Researcher: The target is a phosphatase from Cyanobacteriota, possibly a single domain of it: MENIIKIDDRLSVQGQLTPEQVQQLADTEFKSVLNLRSANEDGFLETEQQLVETAGLTYLHTPLTPASLDVDRIEQIVRELDRLDKPTLIHCKSGMRAAFIALLYDADRQKMTVDRVLETGKQLGFDFAANPQFKQAIESYLS

The starting design is a 65-residue minibinder: SQQENEEQEAEDTRLQPVFFNIAVKHLKRAIKSGSGKDMRKFLRAVELFGEFLPQRAARRAAAAQ

Modelled complex:
Amino acid sequence: MENIIKIDDRLSVQGQLTPEQVQQLADTEFKSVLNLRSANEDGFLETEQQLVETAGLTYLHTPLTPASLDVDRIEQIVRELDRLDKPTLIHCKSGMRAAFIALLYDADRQKMTVDRVLETGKQLGFDFAANPQFKQAIESYLS
Amino acid sequence: SQQENEEQEAEDTRLQPVFFNIAVKHLKRAIKSGSGKDMRKFLRAVELFGEFLPQRAARRAAAAQ
């Protein structure tokens, strides 16, 4: 699938999946999907859980919004992500929230600094340093 | 509204072959592999398709009122 950004052997990230992309997941090695979109976002795919489960993958829905970018919520999502069978495809609308979660999940394991997370995000196409809410959340989580 | 109903029916029309195609993929794999795991994926896909079809029928009935 052409829109997937691979973070490592366990995690990949993407924006909103179409039904046809979910159909293609049945041909991949992914075991699970983590959806970070809130149900009230424009373009939320109401049938996504049914489609993902039909494709043979585990589905988990843990909304992450600007109002919920705090350490407790991030820790909750990271714990849920840790319990999912890998490889996991994490997604939101554009992929930015998904990359944020994936990098913070890896940061604990690899002892990444804030600067390394920001640089890695930018290399992936996400400028967290230019977004104060994400930058502050990264700083708080890794402090 | 009638516009929302038409959009939902168009969505259901697009989704129905997607559910079917996924079930067929699992069946083809189960036949090739002989794996109980692939057969369980097929049976689950059939179950979920069987949930989608009545949901669509119910939406059509509600829209006709």

Where do they meet?

Modeller: The binder's first helix lies across target Pro19, Gln23, Leu51, Thr54 and Ala55, with a polar end reaching target Asp27. Its second helix meets target Gln50, Glu53 and Thr54. All structures and binding effects here are computed, not measured.

Researcher: What does Leu15Asp do in the first helix?

Modeller: It ranks far lower. Binder Leu15 packs against target Pro19 and Thr47. Aspartate keeps both neighbours and adds a hydrogen bond to the threonine, but that probably cannot repay the cost of partly burying a charge. Binder Arg44 also loses its salt bridge to target Glu53.

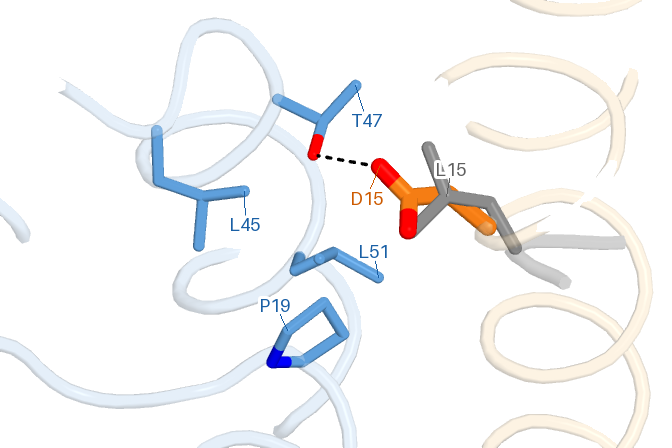
Binder Leu15Asp near target Pro19 and Thr47, with the old side chain gray, the new one orange and target residues blue. Only one of the repeated predictions is pictured each time, with dashes for its possible hydrogen bonds; a bond that most other predictions lack is treated as absent in the text.

Researcher: And Ile22Glu, further along?

Modeller: Predicted binding is much weaker, with no reliable pose. Binder Ile22 sits among target Gln23, Thr54 and Ala55, where a carboxylate would presumably shed water without finding a positive partner.

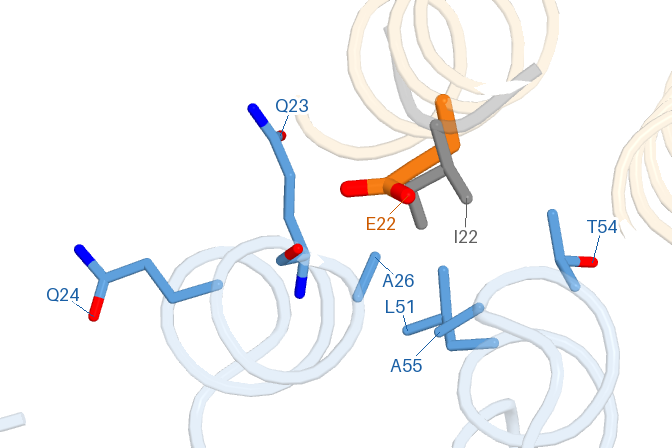
Binder Ile22Glu, overlaid on the earlier pose, near target Gln23, Thr54 and Ala55.

Researcher: How does Val18Leu + Leu48Val fare?

Modeller: It is a poorer predicted binder. Binder residue 18 keeps target Pro19 but trades Leu51 for Glu20 and Gln23. In the second helix, residue 48 keeps target Thr54 and trades Glu53 for Gln50. Packing appears elsewhere, while binder Gln55 loses its hydrogen bond to target Gln50. The interface seems to shift, and neither replacement can be singled out.

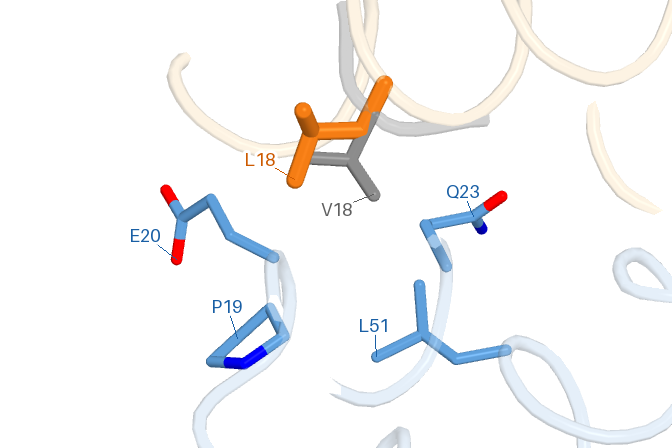
Binder Val18Leu with target Pro19, Glu20, Gln23 and Leu51.

Researcher: What about Arg29Tyr + Leu48Phe?

Modeller: The pair is expected to reduce affinity sharply, and the binder has no dependable placement. Binder Arg29 normally forms a salt bridge with target Asp27 and a hydrogen bond to the backbone of target Ala26, while binder Leu48 rests on target Glu53 and Thr54. Either replacement could be responsible.

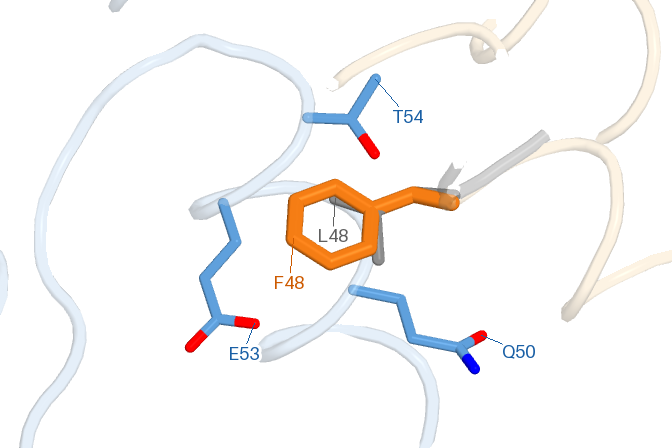
Binder Leu48Phe beside target Gln50, Glu53 and Thr54.

Researcher: And Arg29Tyr alone?

Modeller: It ranks about level with the incumbent. Tyrosine gives up both arginine contacts but hydrogen-bonds to target Asp27, so a positive charge seems dispensable here. That points to Leu48Phe, perhaps through its bulk, or to the combination as the trouble in the previous trial. The starting design stays.

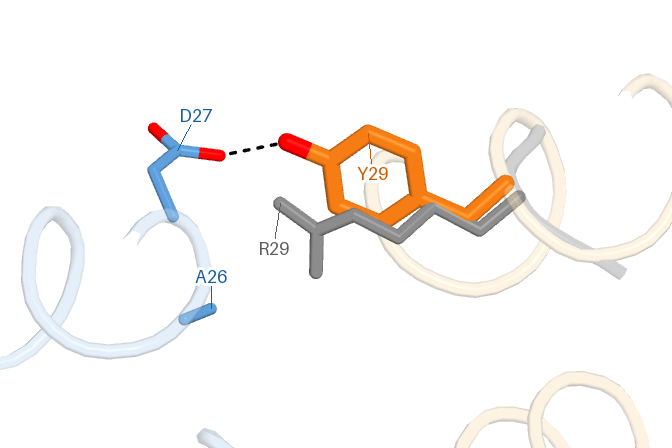
Binder Arg29Tyr next to target Ala26 and Asp27.

Researcher: What happens with Phe19Leu?

Modeller: The variant is expected to be a much weaker binder, and its docking becomes uncertain. Binder Phe19 spans target Gln50, Leu51 and Thr54. Leucine is also hydrophobic, but probably cannot cover that surface as the broad ring does.

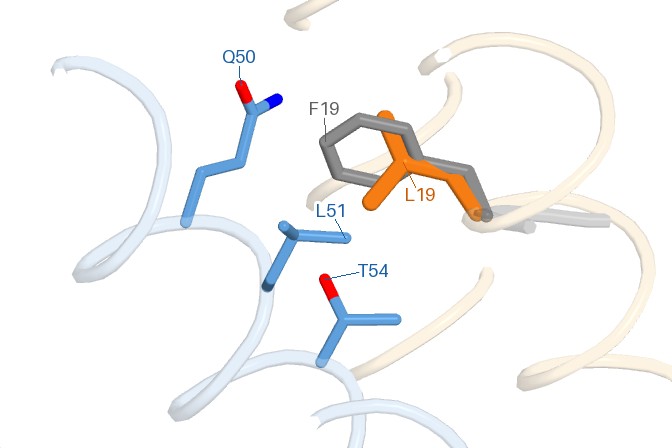
Binder Phe19Leu with target Gln50, Leu51 and Thr54.

Researcher: How about Gly36Pro, near the start of the second helix?

Modeller: This ranks higher and becomes the incumbent. Neither residue makes steady contact with the target, so the effect is presumably indirect: proline restricts the backbone and may help set the helix in place. Binder Asn21 gains packing on target Gln23, and binder Phe52 on target Thr47 and Gln50, although the salt bridge from binder Arg44 disappears.

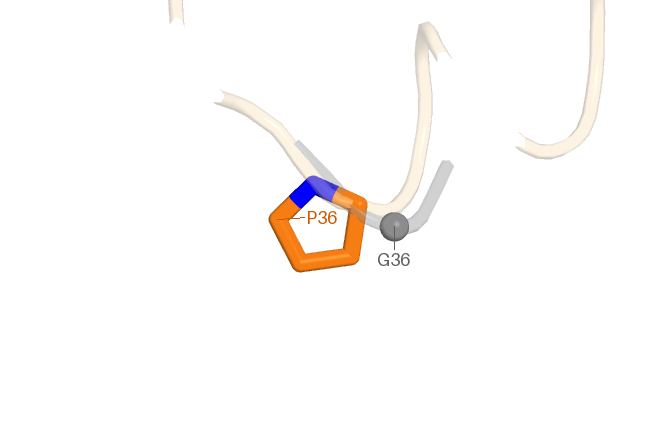
Binder Gly36Pro, with no target residue near enough to draw.

Researcher: On that background, what does Arg29Ala + Gln55Thr do?

Modeller: Predicted binding is far weaker, and no convincing complex emerges. Alanine cannot make the polar contacts of binder Arg29, and threonine may be too short to reach target Gln50 as binder Gln55 does. Their separate costs are unknown.

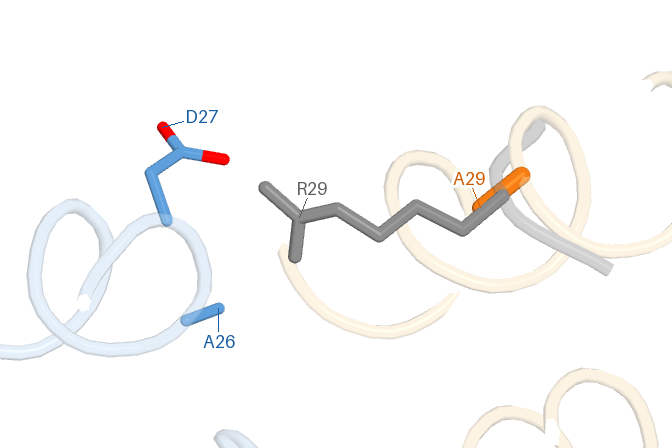
Binder Arg29Ala, overlaid on the earlier pose, near target Ala26 and Asp27.

Researcher: And His26Tyr in the first helix?

Modeller: It is a much poorer predicted binder, without a trustworthy pose. Binder His26 hydrogen-bonds to the backbone of target Thr54 and packs on target Ala55. A backbone partner has little freedom to move, so the longer tyrosine probably puts its polar group out of register.

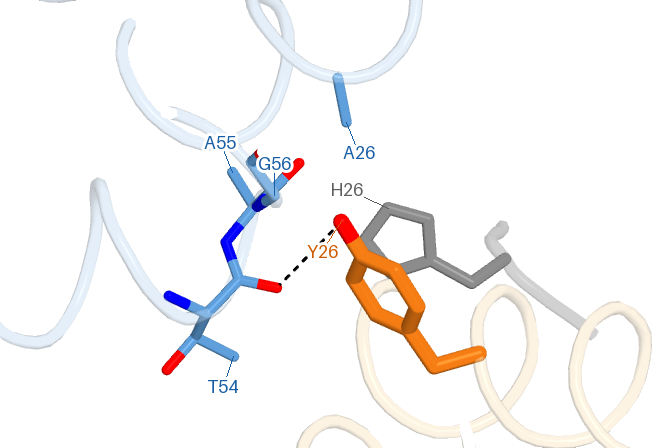
Binder His26Tyr near target Thr54, Ala55 and Gly56.

Researcher: What does Ile22Tyr give?

Modeller: A large drop in rank, again with the pose unresolved. The space binder Ile22 fills between target Gln23, Thr54 and Ala55 may be too tight for a rigid aromatic ring.

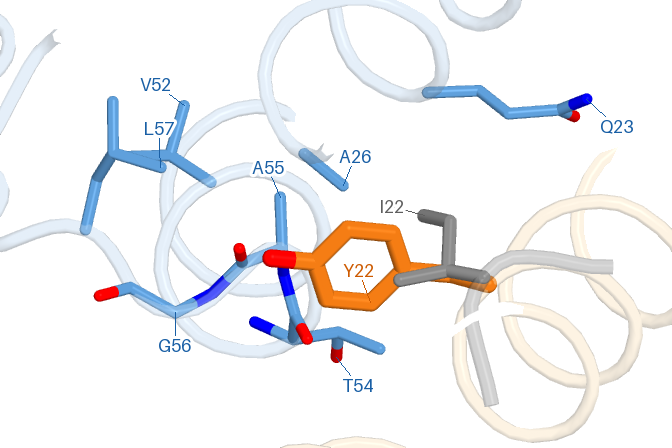
Binder Ile22Tyr, overlaid on the earlier pose, among target Gln23, Ala26, Thr54 and Ala55.

Researcher: What about Arg29Glu?

Modeller: It is expected to reduce affinity greatly, and no credible arrangement appears. Glutamate would face target Asp27 with a like charge, so repulsion is plausible. Arginine and tyrosine can both donate a hydrogen bond to that carboxylate, which ionized glutamate cannot.

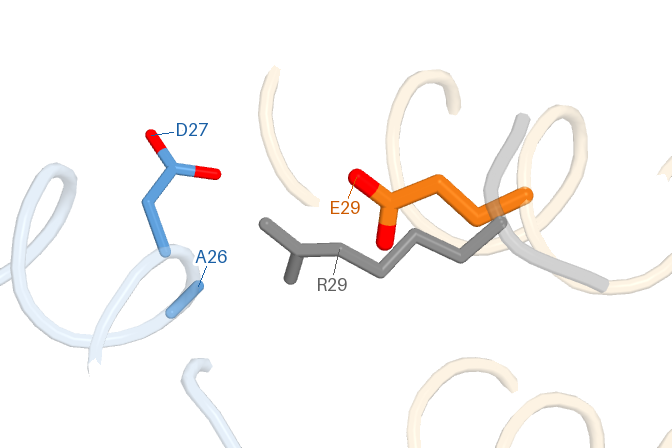
Binder Arg29Glu, overlaid on the earlier pose, by target Ala26 and Asp27.

Researcher: How does Ile22Met compare?

Modeller: It ranks far below the incumbent. Methionine keeps the isoleucine's partners and also reaches target Leu51. However, binder Val18 moves from target Pro19 and Leu51 to Gln23, and binder Asn21 loses that glutamine. Salt bridges form from binder Arg14 and Arg44 to target Glu20 and Glu53, respectively. In this background the longer side chain may disturb neighbouring packing more than those gains can offset.

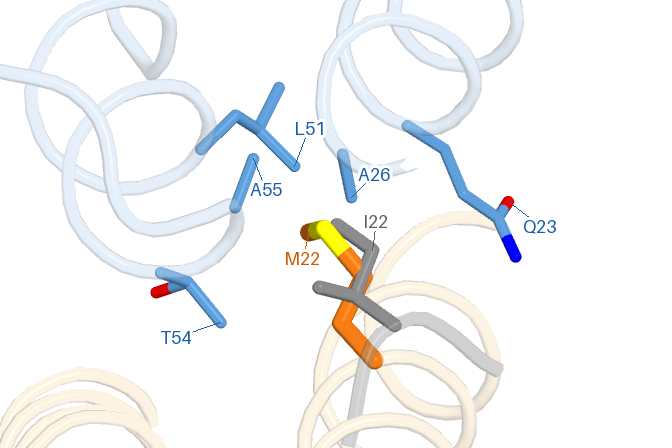
Binder Ile22Met with target Gln23, Leu51, Thr54 and Ala55.

Researcher: And Leu15Asp + Ala57Glu?

Modeller: Expect a much weaker binder, with no settled pose. Binder Ala57 has no steady target contact, whereas binder Leu15 covers target Pro19 and Thr47. The earlier result for Leu15Asp makes it the likelier cause, though the glutamate's effect is not isolated.

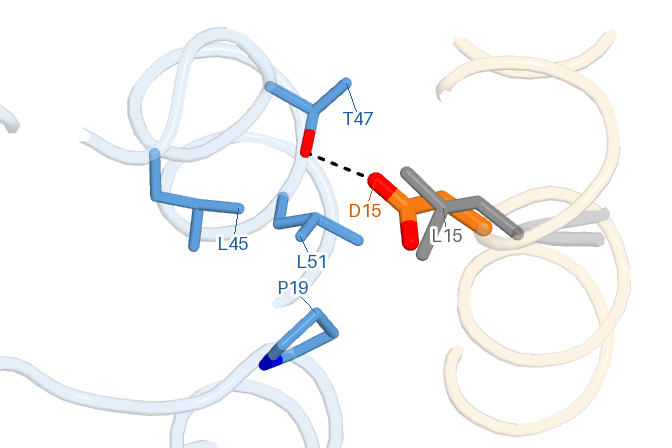
Binder Leu15Asp near target Pro19, Leu45, Thr47 and Leu51.

Researcher: What does Phe52Trp do in the second helix?

Modeller: It is a better predicted binder and is carried forward. Binder Phe52 packs on target Thr47 and Gln50, yet tryptophan only grazes them, and a salt bridge from binder Arg56 to target Glu46 is lost. The contacts do not explain the gain.

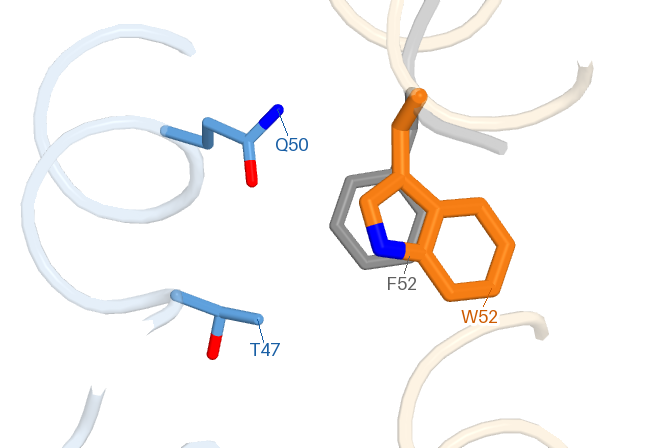
Binder Phe52Trp beside target Thr47 and Gln50.

Researcher: What about Lys25Phe + Leu48Ile?

Modeller: Together they are expected to enhance affinity, and both join the incumbent. Binder Lys25 packs on target Gln23 and Asp27, forming a salt bridge with the latter; phenylalanine instead lies against target Ala26 and Asp27. Binder Ile48 adds target Gln50 to the leucine's contacts with Glu53 and Thr54. Binder Arg44 regains its salt bridge, while binder Arg29 loses its backbone hydrogen bond. Nonpolar packing may be worth more than an exposed ion pair, but the credit belongs to both replacements jointly.

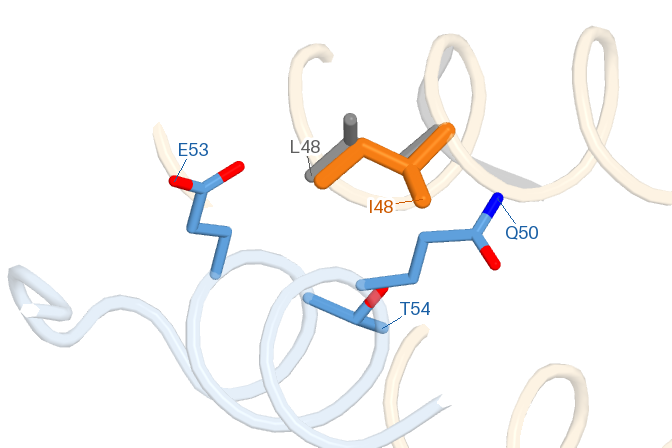
Binder Leu48Ile with target Gln50, Glu53 and Thr54.

Researcher: How does Ile22Met behave on this incumbent?

Modeller: Predicted binding is essentially unchanged, so isoleucine stays. Methionine again reaches target Leu51. Binder Leu15 now touches that leucine too, and binder His26 loses packing on target Ala55. Binder Val18 shows no shift this time, which may explain the milder result. The same replacement can fare differently as its surroundings change.

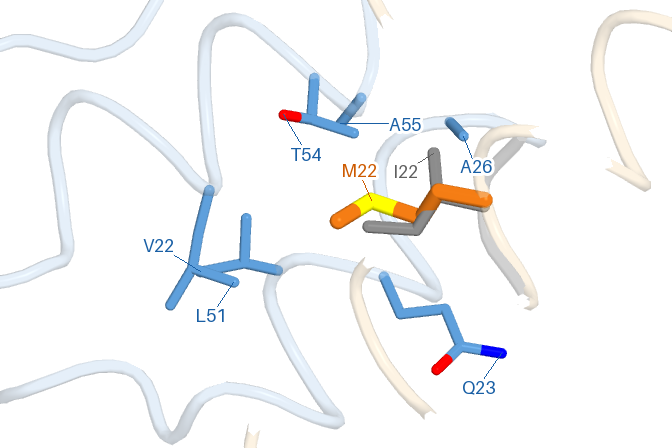
Binder Ile22Met among target Val22, Gln23, Leu51, Thr54 and Ala55.

Researcher: And Phe19Tyr + Ala45Gly?

Modeller: The pair ranks much lower and leaves the binding mode undefined. Tyrosine adds a hydroxyl to the ring lying on target Gln50, Leu51 and Thr54, where it may be hard to accommodate. Binder Ala45 only brushes target Thr54, but glycine could loosen the second helix. Either might account for the loss.

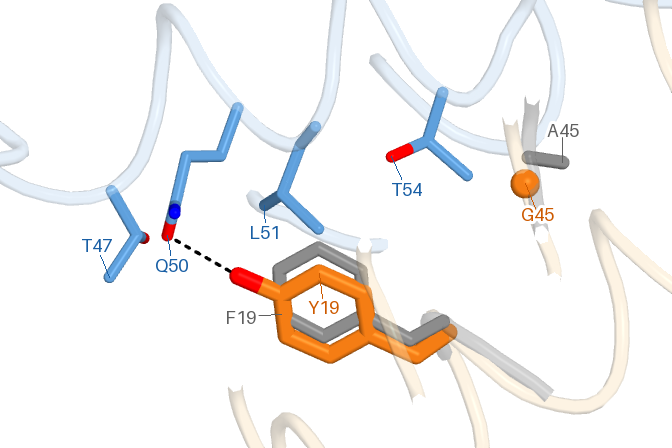
Binder Phe19Tyr + Ala45Gly near target Thr47, Gln50, Leu51 and Thr54.

Researcher: What comes of Phe25Lys + Ile48Ser?

Modeller: Much weaker predicted binding. Lysine recovers its salt bridge to target Asp27 but leaves Ala26. Serine hydrogen-bonds to target Thr54 and still packs there, but no longer covers Gln50 or Glu53. Binder Arg29 regains its backbone hydrogen bond, while binder Arg44 loses its salt bridge and binder His26 its packing on target Ala55. The new polar contacts apparently cannot replace the lost nonpolar surface, whichever position matters more.

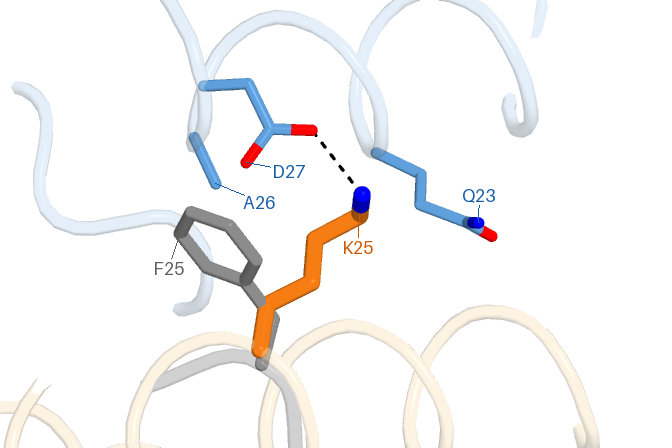
Binder Phe25Lys with target Gln23, Ala26 and Asp27.

Researcher: And Arg14Lys + Leu15Met?

Modeller: This is a poorer predicted binder. Binder Arg14 packs on target Pro19 and forms a salt bridge with target Glu20, while lysine holds no steady contact. Methionine keeps the leucine's partners, target Pro19 and Thr47, and binder Val18 and Trp52 gain some packing. The lost arginine contacts are a plausible cause, though methionine may contribute.

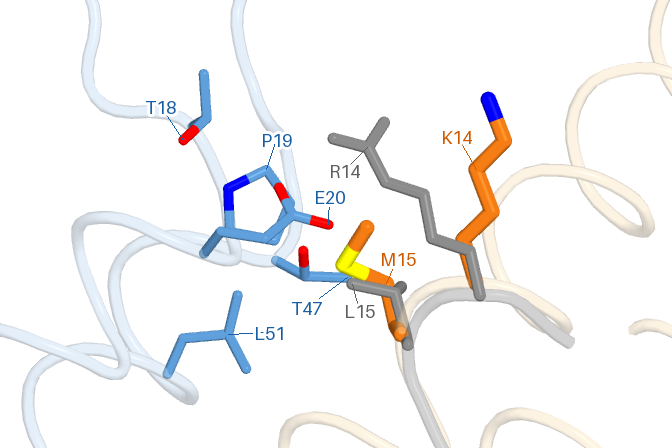
Binder Arg14Lys + Leu15Met near target Pro19, Glu20 and Thr47.

Researcher: Which design is best overall?

Modeller: The one carrying Lys25Phe + Gly36Pro + Leu48Ile + Phe52Trp. It ranks far higher than the start and has a confidently predicted interface. Its sequence is: SQQENEEQEAEDTRLQPVFFNIAVFHLKRAIKSGSPKDMRKFLRAVEIFGEWLPQRAARRAAAAQ

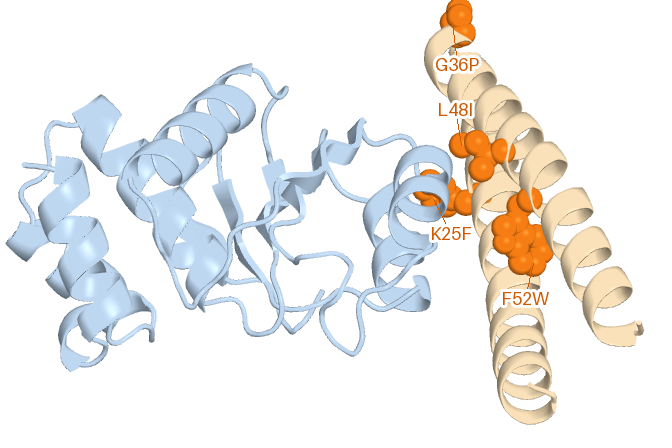
The whole final complex, with the target pale blue, the binder pale orange and side chains that differ from the start as orange spheres.

Researcher: What does this target want from a binder?

Modeller: The predictions favor closely fitted nonpolar side chains at the centre: binder Leu15 and Val18 on target Pro19, binder Phe19 across target Gln50, Leu51 and Thr54, and binder Ile22 among target Gln23, Thr54 and Ala55. Binder Phe25 and Ile48 are favored as a pair, and Pro36 and Trp52 help for less clear reasons.

Around that centre, they favor binder His26 against the backbone of target Thr54 and Ala55, and a hydrogen-bond donor at binder position 29, arginine or tyrosine, facing target Asp27. Binder Arg14, Arg44 and Gln55 meet target Glu20, Glu53 and Gln50, respectively, though none is tested alone.

They disfavor acidic side chains at binder positions 15, 22 and 29, tyrosine at 22 or 26, and leucine at 19. Methionine at 22 is neutral at best, and phenylalanine, valine and serine at 48 appear only in pairs that rank lower. An extra hydrogen bond or salt bridge is no assurance of stronger predicted binding, especially when nonpolar packing is given up for it.